Researcher: The starting design is an 87-residue minibinder against a bacterial Post-SET domain-containing protein.

Target: MIYPYELETGKGYPGEKDFTVNHCEIQGDGIYTKRPFKKGEMVARMTGIAVPYILQHTLQITPNLHLYDPHFSGLLLHSCDPLVCLDMNKLEIWALQDIAEGEALTMDYASTEDILFKQFPCACGSVNCRKWITGRKEPINEMGRKYLADLERKCG

Starting design: GRKEKYEELKKEAIEIFRSSKDFEEYKKKLKKLAKKYKKFLRSEWKSGELSEFFEVFEELKKIFLEDSGDKDKAKEYSSEFVEVMLE

The predicted pose of the binder on its target:
């Protein structure tokens, strides 16, 4: 069971038939598919608690209102070439491309978040990987500047 | 009542913070505390009345900062309180 409580059936909320939570030592908990999804398909409807804070596992609705969901939506991993996008007005998750069974669901954190709980390095492997991930309205922090400088030396 | 329950929760979380040698010990003690409050917090969540819980979170963040002088530690420990108690 994805959520530790019952949700209204037939509304598109995620369940264990289509998803599983797996723990990865490197990335932490993530959401993995148990069936394929086609490009343009609604993957799941989102739910959670609305809070005025940026916490681990929140998703920005507005700059001052965030959806706290430590069970599903807040566990989506980051990719610079993501599998899904989020409509934070309708609280819906949509497939940007065909998604195979057994894939980790990924979103681009900068597509929703002005400021991240924690900035972090990315090795998603996409052609346009940003290498260091921030929210869309914050500067790269000191750790990020050092990481990118170290990465340039190793490659140069 | 509900107010008294939240005051007790706050006091117990502070004691766990102050008595724990590191984050892993803090997390273990929090998990035991979460069992004690599980039924109460589930009821609060279902009724949409978690504002007092998040007020406790805000107060803990301030107290953890005051105790440690470490903004990153206060952020990490108070965020984990929310994660463990609402799981």
């Amino acid at each position: 069971m994805i959520y530790p409580y019952e949700l209204e059936t037939g509304k598109g909320y995620p369940g264990e038939k289509d998803f599983t939570v797996n723990h990865c030592e490197i990335q932490g908990d993530g959401i993995y598919t148990k069936r394929p999804f086609k490009k343009g398909e609604m993957v799941a409807r989102m739910t959670g608690i609305a809070v005025p804070y940026i916490l681990q596992h929140t998703l920005q609705i507005t700059p001052n209102l965030h959806l706290y969901d430590p069970h599903f939506s807040g566990l989506l991993l980051h990719s610079c070439d993501p599998l899904v996008c989020l409509d934070m007005n309708k609280l819906e998750i949509w497939a940007l491309q065909d998604i195979a069974e057994g894939e980790a669901l990924t979103m681009d954190y900068a597509s929703t978040e002005d400021i991240l709980f924690k900035q972090f390095p990315c090795a998603c492997g996409s052609v346009n990987c940003r290498k260091w991930i921030t929210g869309r309205k914050e500067p790269i922090n000191e750790m990020g500047r050092k990481y990118l400088a170290d990465l340039e030396r190793k490659c140069g | 009542g509900r107010k008294e329950k939240y005051e007790e929760l706050k006091k117990e979380a502070i004691e766990i913070f102050r008595s724990s040698k590191d984050f892993e010990e803090y997390k273990k003690k929090l998990k035991k505390l979460a069992k004690k409050y599980k039924k109460f917090l589930r009821s609060e969540w279902k009724s949409g009345e978690l504002s007092e819980f998040f007020e406790v979170f805000e107060e803990l963040k301030k107290i953890f900062l005051e105790d440690s002088g470490d903004k990153d530690k206060a952020k990490e420990y108070s965020s984990e309180f929310v994660e463990v108690m609402l799981e």

How does it sit?

Modeller: Binder helix 2 rests Trp45 on target Tyr5 and Ile49. Helix 3 gathers Phe54, Phe57 and Glu58 around target Tyr53. From helix 4, Lys75 and Ser79 meet target Phe117, Val82 lies against target Tyr68, and Glu83 hydrogen-bonds to target His57 and Tyr68. These structures and all binding effects are predictions, not measurements, and may be mistaken.

Researcher: Call the best design so far the parent. How does a binder with glutamate in place of Ser43 and glutamine in place of Glu87 compare?

Modeller: It is predicted to outperform the parent, so both changes stay. Position 43 has no stable target contact either way, and position 87 still only grazes target His71. The contacts don't explain the gain.

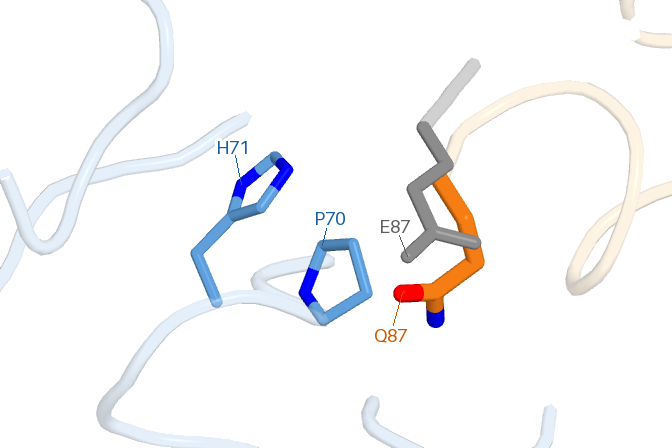
Glutamine (orange) in place of binder Glu87 (gray), with target Pro70 and His71 (blue). Dashes in these pictures mark polar contacts in a single prediction; a bond that most other predictions lack is treated as absent in the text.

Researcher: Is methionine in place of Phe54, with isoleucine in place of Glu83, harmful or helpful?

Modeller: Very harmful, by prediction. Phe54 lies against target Val51 and Tyr53 in the parent, but the variant has no reliable placement. Isoleucine cannot make Glu83's side-chain hydrogen bonds, though either change could be responsible.

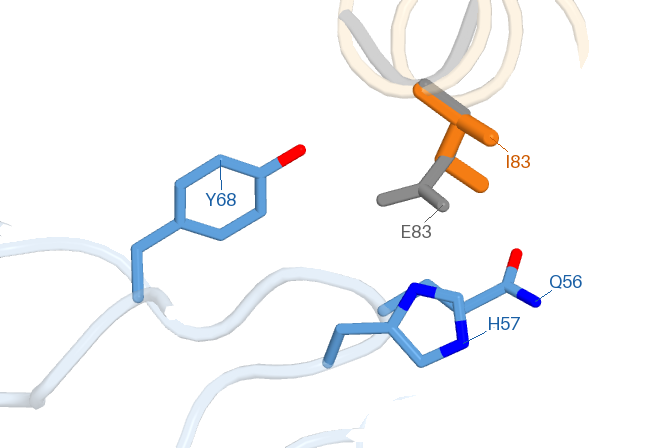
Isoleucine in place of Glu83, overlaid on the parent's pose, with target Gln56, His57 and Tyr68.

Researcher: With glutamine in place of Trp45, does it bind less or more avidly?

Modeller: Less avidly, as modelled. This parent's tryptophan touches target Tyr5, Ile49, Pro70 and His71, whereas glutamine finds no lasting contact. In this arrangement, the broad ring seems to supply useful packing.

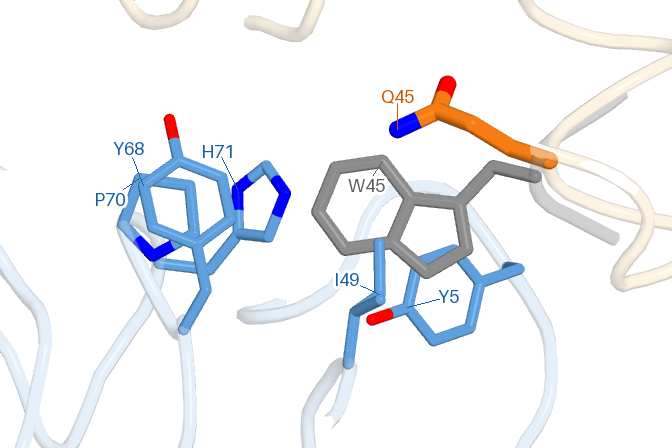
Glutamine in place of Trp45, with target Tyr5, Ile49, Pro70 and His71.

Researcher: Would leucine in place of Glu83 tighten or loosen the grip?

Modeller: Loosen it greatly, the prediction says, leaving no dependable pose. Glu83 nestles against target Gln56 and His57 and hydrogen-bonds to His57 and Tyr68. This lone change suggests that the patch needs a polar partner.

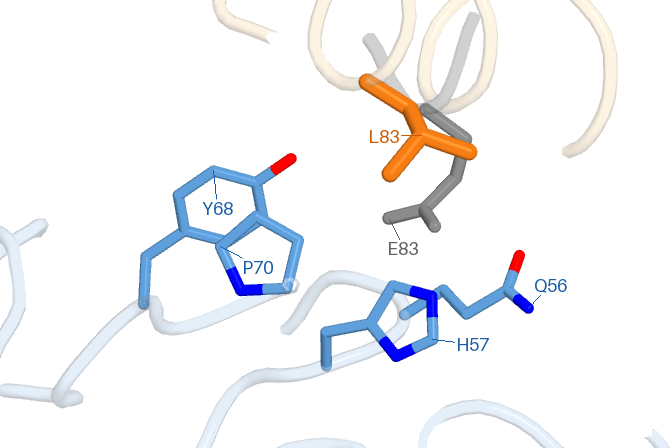
Leucine in place of Glu83, with target Gln56, His57 and Tyr68.

Researcher: Does arginine in place of Lys46, with proline in place of Glu58, improve binding?

Modeller: No, predicted binding is far worse, and the placement is uncertain. Lys46 has no regular target partner, but Glu58 hydrogen-bonds to target Tyr53. Proline would remove that bond and may distort helix 3, though its effect isn't isolated.

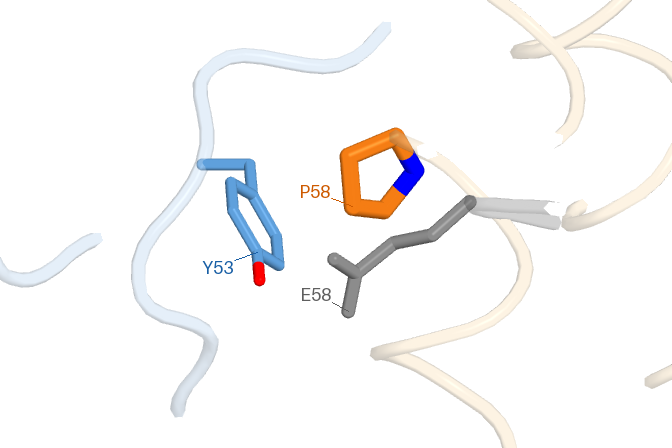
Proline in place of Glu58, with target Tyr53.

Researcher: Is a variant with isoleucine in place of Lys46 and tyrosine in place of Gln87 predicted to bind more strongly?

Modeller: No, it is expected to bind far more weakly, with no convincing pose. In the parent, Lys46 doesn't steadily engage the target and Gln87 merely brushes target His71, so the contacts offer little explanation.

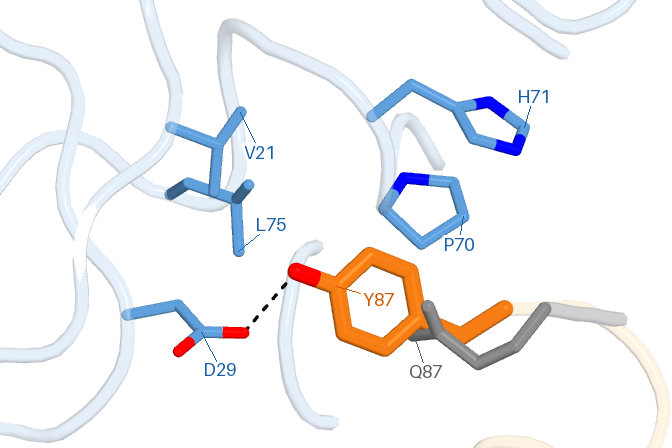
Tyrosine in place of Gln87, with target Asp29, Pro70 and His71.

Researcher: Evaluate tryptophan in place of Phe57 together with methionine in place of Glu58.

Modeller: The pair is predicted to underperform the parent badly, and cannot be placed with confidence. Phe57 sits against target Tyr53 and Leu55. A larger ring might crowd them, while methionine would give up Glu58's hydrogen bond to that tyrosine.

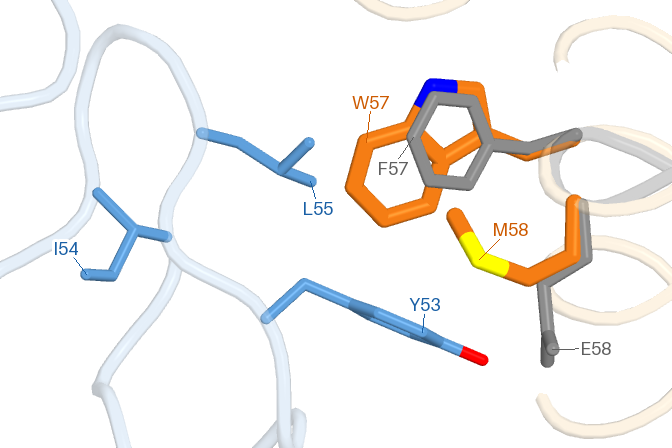
Tryptophan in place of Phe57 and methionine in place of Glu58, overlaid on the parent's pose, with target Tyr53 and Leu55.

Researcher: Is phenylalanine in place of Trp45, with leucine in place of Met85, harmful or helpful?

Modeller: Severely harmful in the prediction, with no trustworthy pose. The smaller ring may cover less of the surface around target Tyr5 and Ile49. Met85 has no consistent target contact, but replacing it could disturb the binder's own packing.

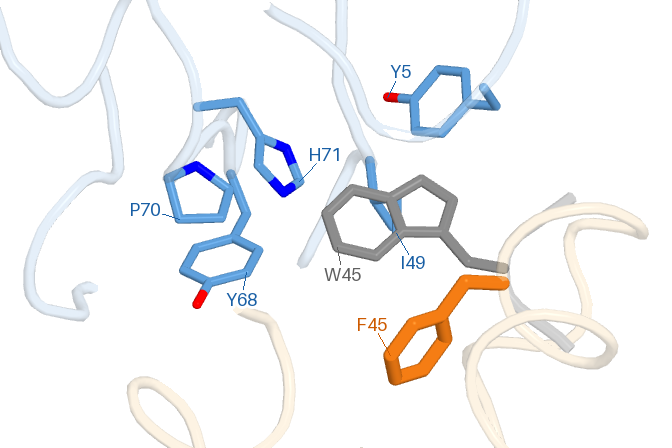
Phenylalanine in place of Trp45, overlaid on the parent's pose, with target Tyr5, Ile49, Pro70 and His71.

Researcher: With histidine in place of Leu50 and aspartate in place of Glu83, does it bind less or more avidly?

Modeller: Far more avidly, as computed, and this becomes the parent. His50 touches target Ile49, as leucine does. Asp83 keeps the hydrogen bonds to target His57 and Tyr68, adding one to Gln56 and a backbone bond to Tyr68.

Elsewhere, binder Glu76 gains a salt bridge to target Lys118, binder Ser79 hydrogen-bonds to the backbone of target Gln56, and the backbone of binder Leu86 bonds to target His71. Binder Trp45 loses target His71, and binder Phe54 loses target Tyr53. The shorter acid may draw helix 4 closer, but the credit belongs to the pair.

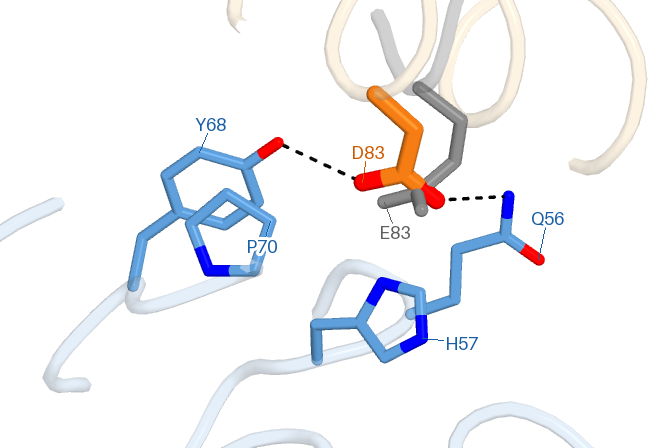
Aspartate in place of Glu83, with target Gln56, His57 and Tyr68.

Researcher: On this parent, would glutamine in place of Trp45 tighten or loosen the grip?

Modeller: Tighten it, according to the prediction, so it is kept. Tryptophan here contacts only target Ile49. Glutamine just skims target Tyr5, while binder Phe54 regains target Tyr53. Compared with the earlier round, the tryptophan probably has less packing to lose, and removing it may let helix 3 settle.

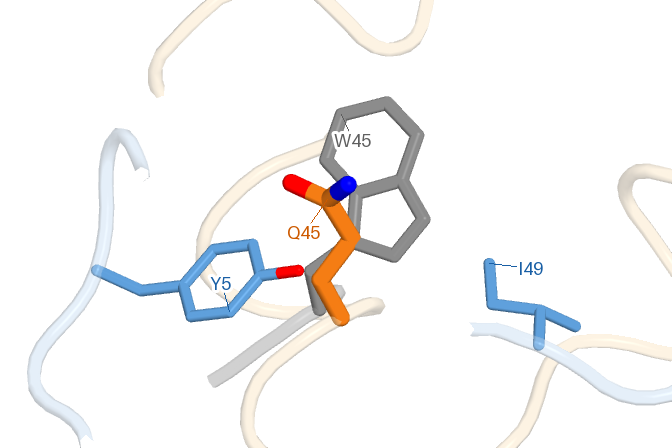
Glutamine in place of Trp45, with target Tyr5 and Ile49.

Researcher: Does tyrosine in place of Val82, with threonine in place of Asp83, improve binding?

Modeller: No, modelled binding is much worse, and no clear pose emerges. Val82 fits against target Leu55 and Tyr68, where tyrosine may be too bulky. Threonine lacks aspartate's charge and probably cannot reproduce its hydrogen bonds.

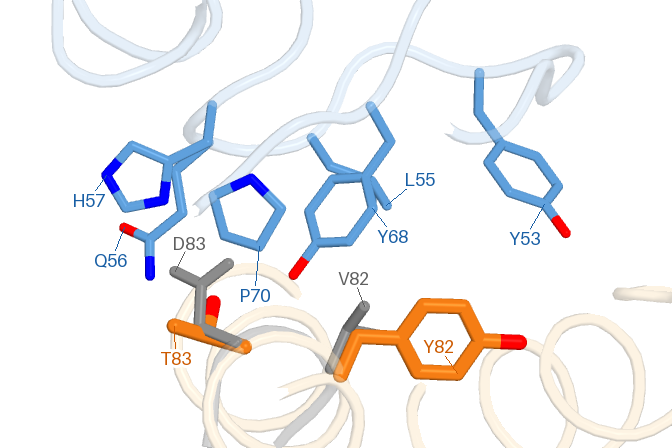
Tyrosine in place of Val82 and threonine in place of Asp83, overlaid on the parent's pose, with target Leu55, Gln56, His57 and Tyr68.

Researcher: Is stronger binding predicted with tyrosine in place of Ser79 and tryptophan in place of Val82?

Modeller: No, predicted binding is far weaker, without a reliable placement. Ser79 lies against target Phe117 and bonds to the backbone of target Gln56. Both original side chains are small, so large rings could push helix 4 away.

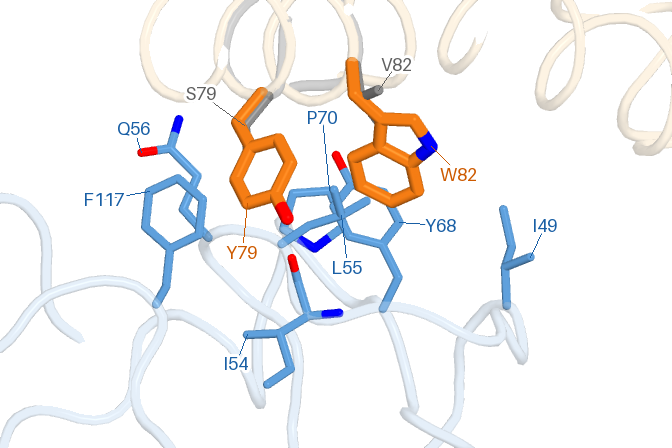
Tyrosine in place of Ser79 and tryptophan in place of Val82, overlaid on the parent's pose, with target Leu55, Gln56, Tyr68 and Phe117.

Researcher: How does valine in place of Arg42, with leucine in place of Lys75, compare with the parent?

Modeller: It is expected to underperform by a wide margin. Valine loses arginine's contact with target Pro4. Leucine still meets target Phe117 but has no amine to hydrogen-bond to its backbone. Either loss could matter.

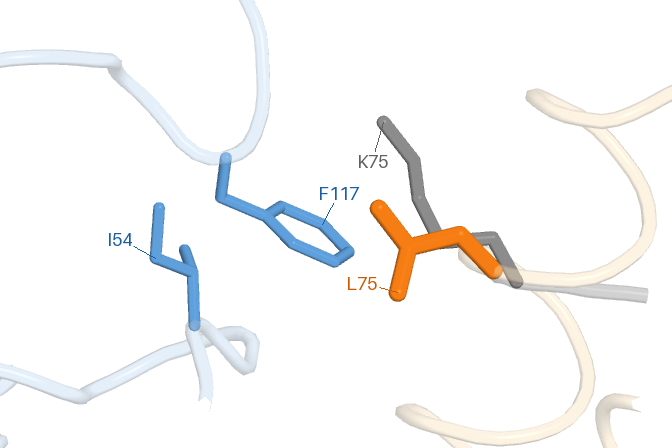
Leucine in place of binder Lys75, with target Ile54 and Phe117.

Researcher: Is tryptophan in place of Phe57, with proline in place of Glu58, harmful or helpful?

Modeller: Very harmful, as modelled. Tryptophan keeps the contacts with target Tyr53 and Leu55, but proline scarcely reaches Tyr53 and loses the hydrogen bond. Binder Phe54 also slips off that tyrosine, so a poorer fit around it is a plausible cause.

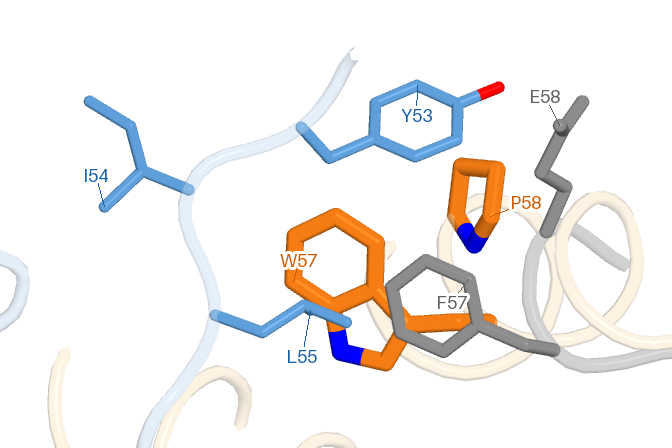
Tryptophan in place of Phe57 and proline in place of Glu58, with target Tyr53 and Leu55.

Researcher: With tyrosine in place of Lys75 and glutamine in place of Asp83, does it bind less or more avidly?

Modeller: Much less avidly, by prediction, and its position is unresolved. Both original residues make hydrogen bonds from helix 4. Tyrosine may miss the backbone of target Phe117, and the longer, neutral glutamine may fit poorly among target Gln56, His57 and Tyr68.

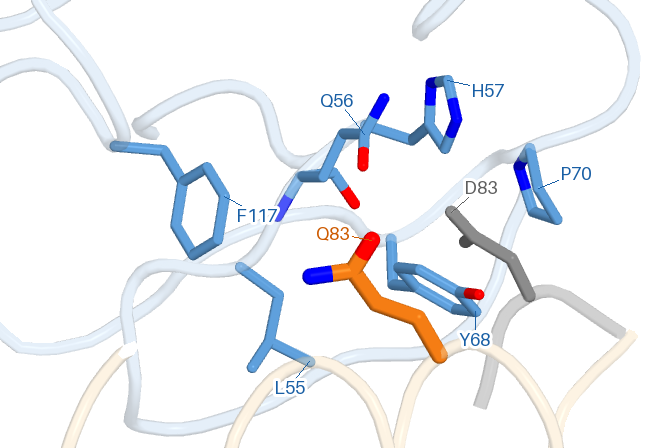
Glutamine in place of Asp83, with target Gln56, His57 and Tyr68.

Researcher: Would tyrosine in place of Phe57, with aspartate in place of Leu86, tighten or loosen the grip?

Modeller: Loosen it sharply, as computed, with no credible pose. Leu86 leans on target Tyr68, where a short, charged side chain may be costly to bury. The hydroxyl added at binder position 57 could also contribute.

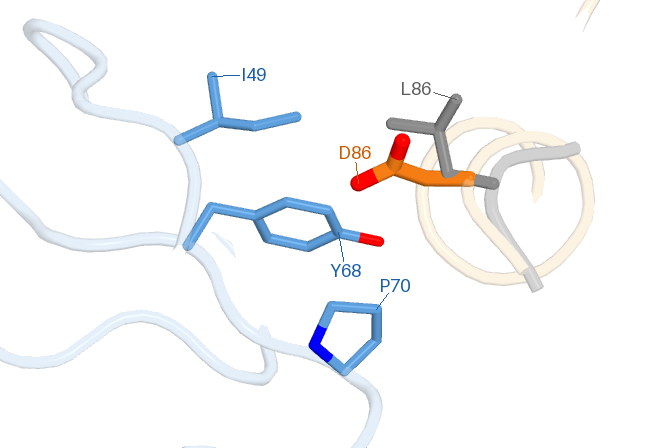
Aspartate in place of Leu86, overlaid on the parent's pose, with target Ile49, Tyr68 and Pro70.

Researcher: Does phenylalanine in place of His50, with tyrosine in place of Phe57, improve binding?

Modeller: No, it makes predicted binding worse. Position 50 still touches target Ile49, and position 57 still meets target Tyr53 and Leu55, so the contacts leave the decline unexplained.

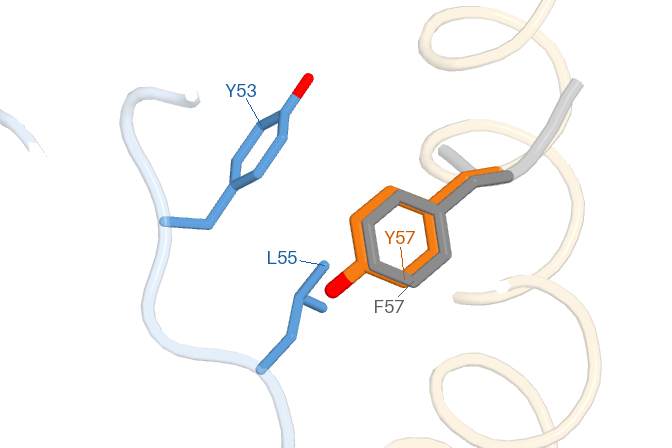
Tyrosine in place of Phe57, with target Tyr53 and Leu55.

Researcher: Is a variant with glutamine in place of Leu86 and arginine in place of Gln87 predicted to bind more strongly?

Modeller: Yes, stronger binding is predicted, and both changes stay. Gln86 preserves the packing against target Tyr68 and the backbone hydrogen bond to target His71. Where Gln87 only brushes the surface, Arg87 rests on target Pro70 and His71 and forms a salt bridge with target Asp29. That charge pairing may explain the gain, though the changes aren't separated.

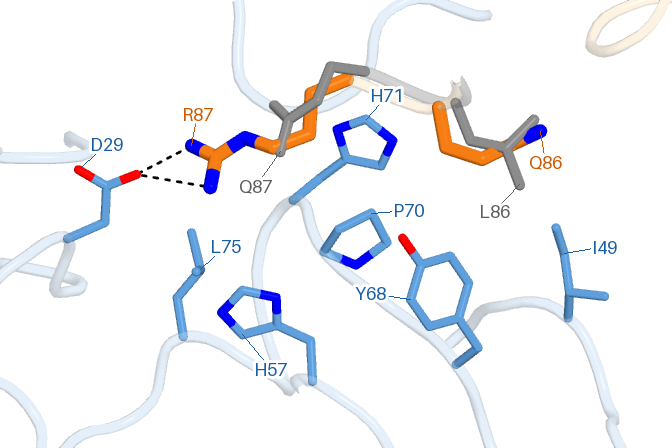
Glutamine in place of Leu86 and arginine in place of Gln87, with target Asp29, Tyr68, Pro70 and His71.

Researcher: Which design is best overall?

Modeller: That one, predicted to be far better than the start, with a confidently modelled interface. It carries Glu43, Gln45, His50, Asp83, Gln86 and Arg87.

Final design: GRKEKYEELKKEAIEIFRSSKDFEEYKKKLKKLAKKYKKFLREEQKSGEHSEFFEVFEELKKIFLEDSGDKDKAKEYSSEFVDVMQR

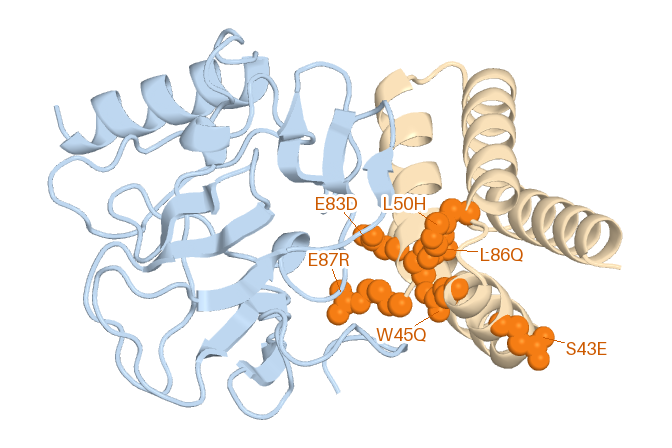
The final complex, with the target pale blue, the binder pale orange and side chains that differ from the start as orange spheres.

Researcher: What does this target want from a binder?

Modeller: The predictions favor an acid at binder position 83, facing target Gln56, His57 and Tyr68. Aspartate does best, introduced alongside histidine at 50, which touches target Ile49. Around it, they favor small side chains at 79 and 82, a lysine at 75 reaching the backbone of target Phe117, an uncharged residue at 86 against target Tyr68, and arginine at 87 near target Asp29.

On helix 3, they favor phenylalanines at 54 and 57 over the target's Val51, Tyr53 and Leu55 patch, with binder Glu58 hydrogen-bonding to that tyrosine. Position 45 depends on context: tryptophan is preferred while it packs broadly, and glutamine once His50 and Asp83 are present.

The clearest thing to avoid is a hydrophobic residue at 83. Proline at 58, larger rings at 57, aromatics at 79 and 82, and aspartate at 86 also look unfavorable, though that evidence comes entirely from paired changes.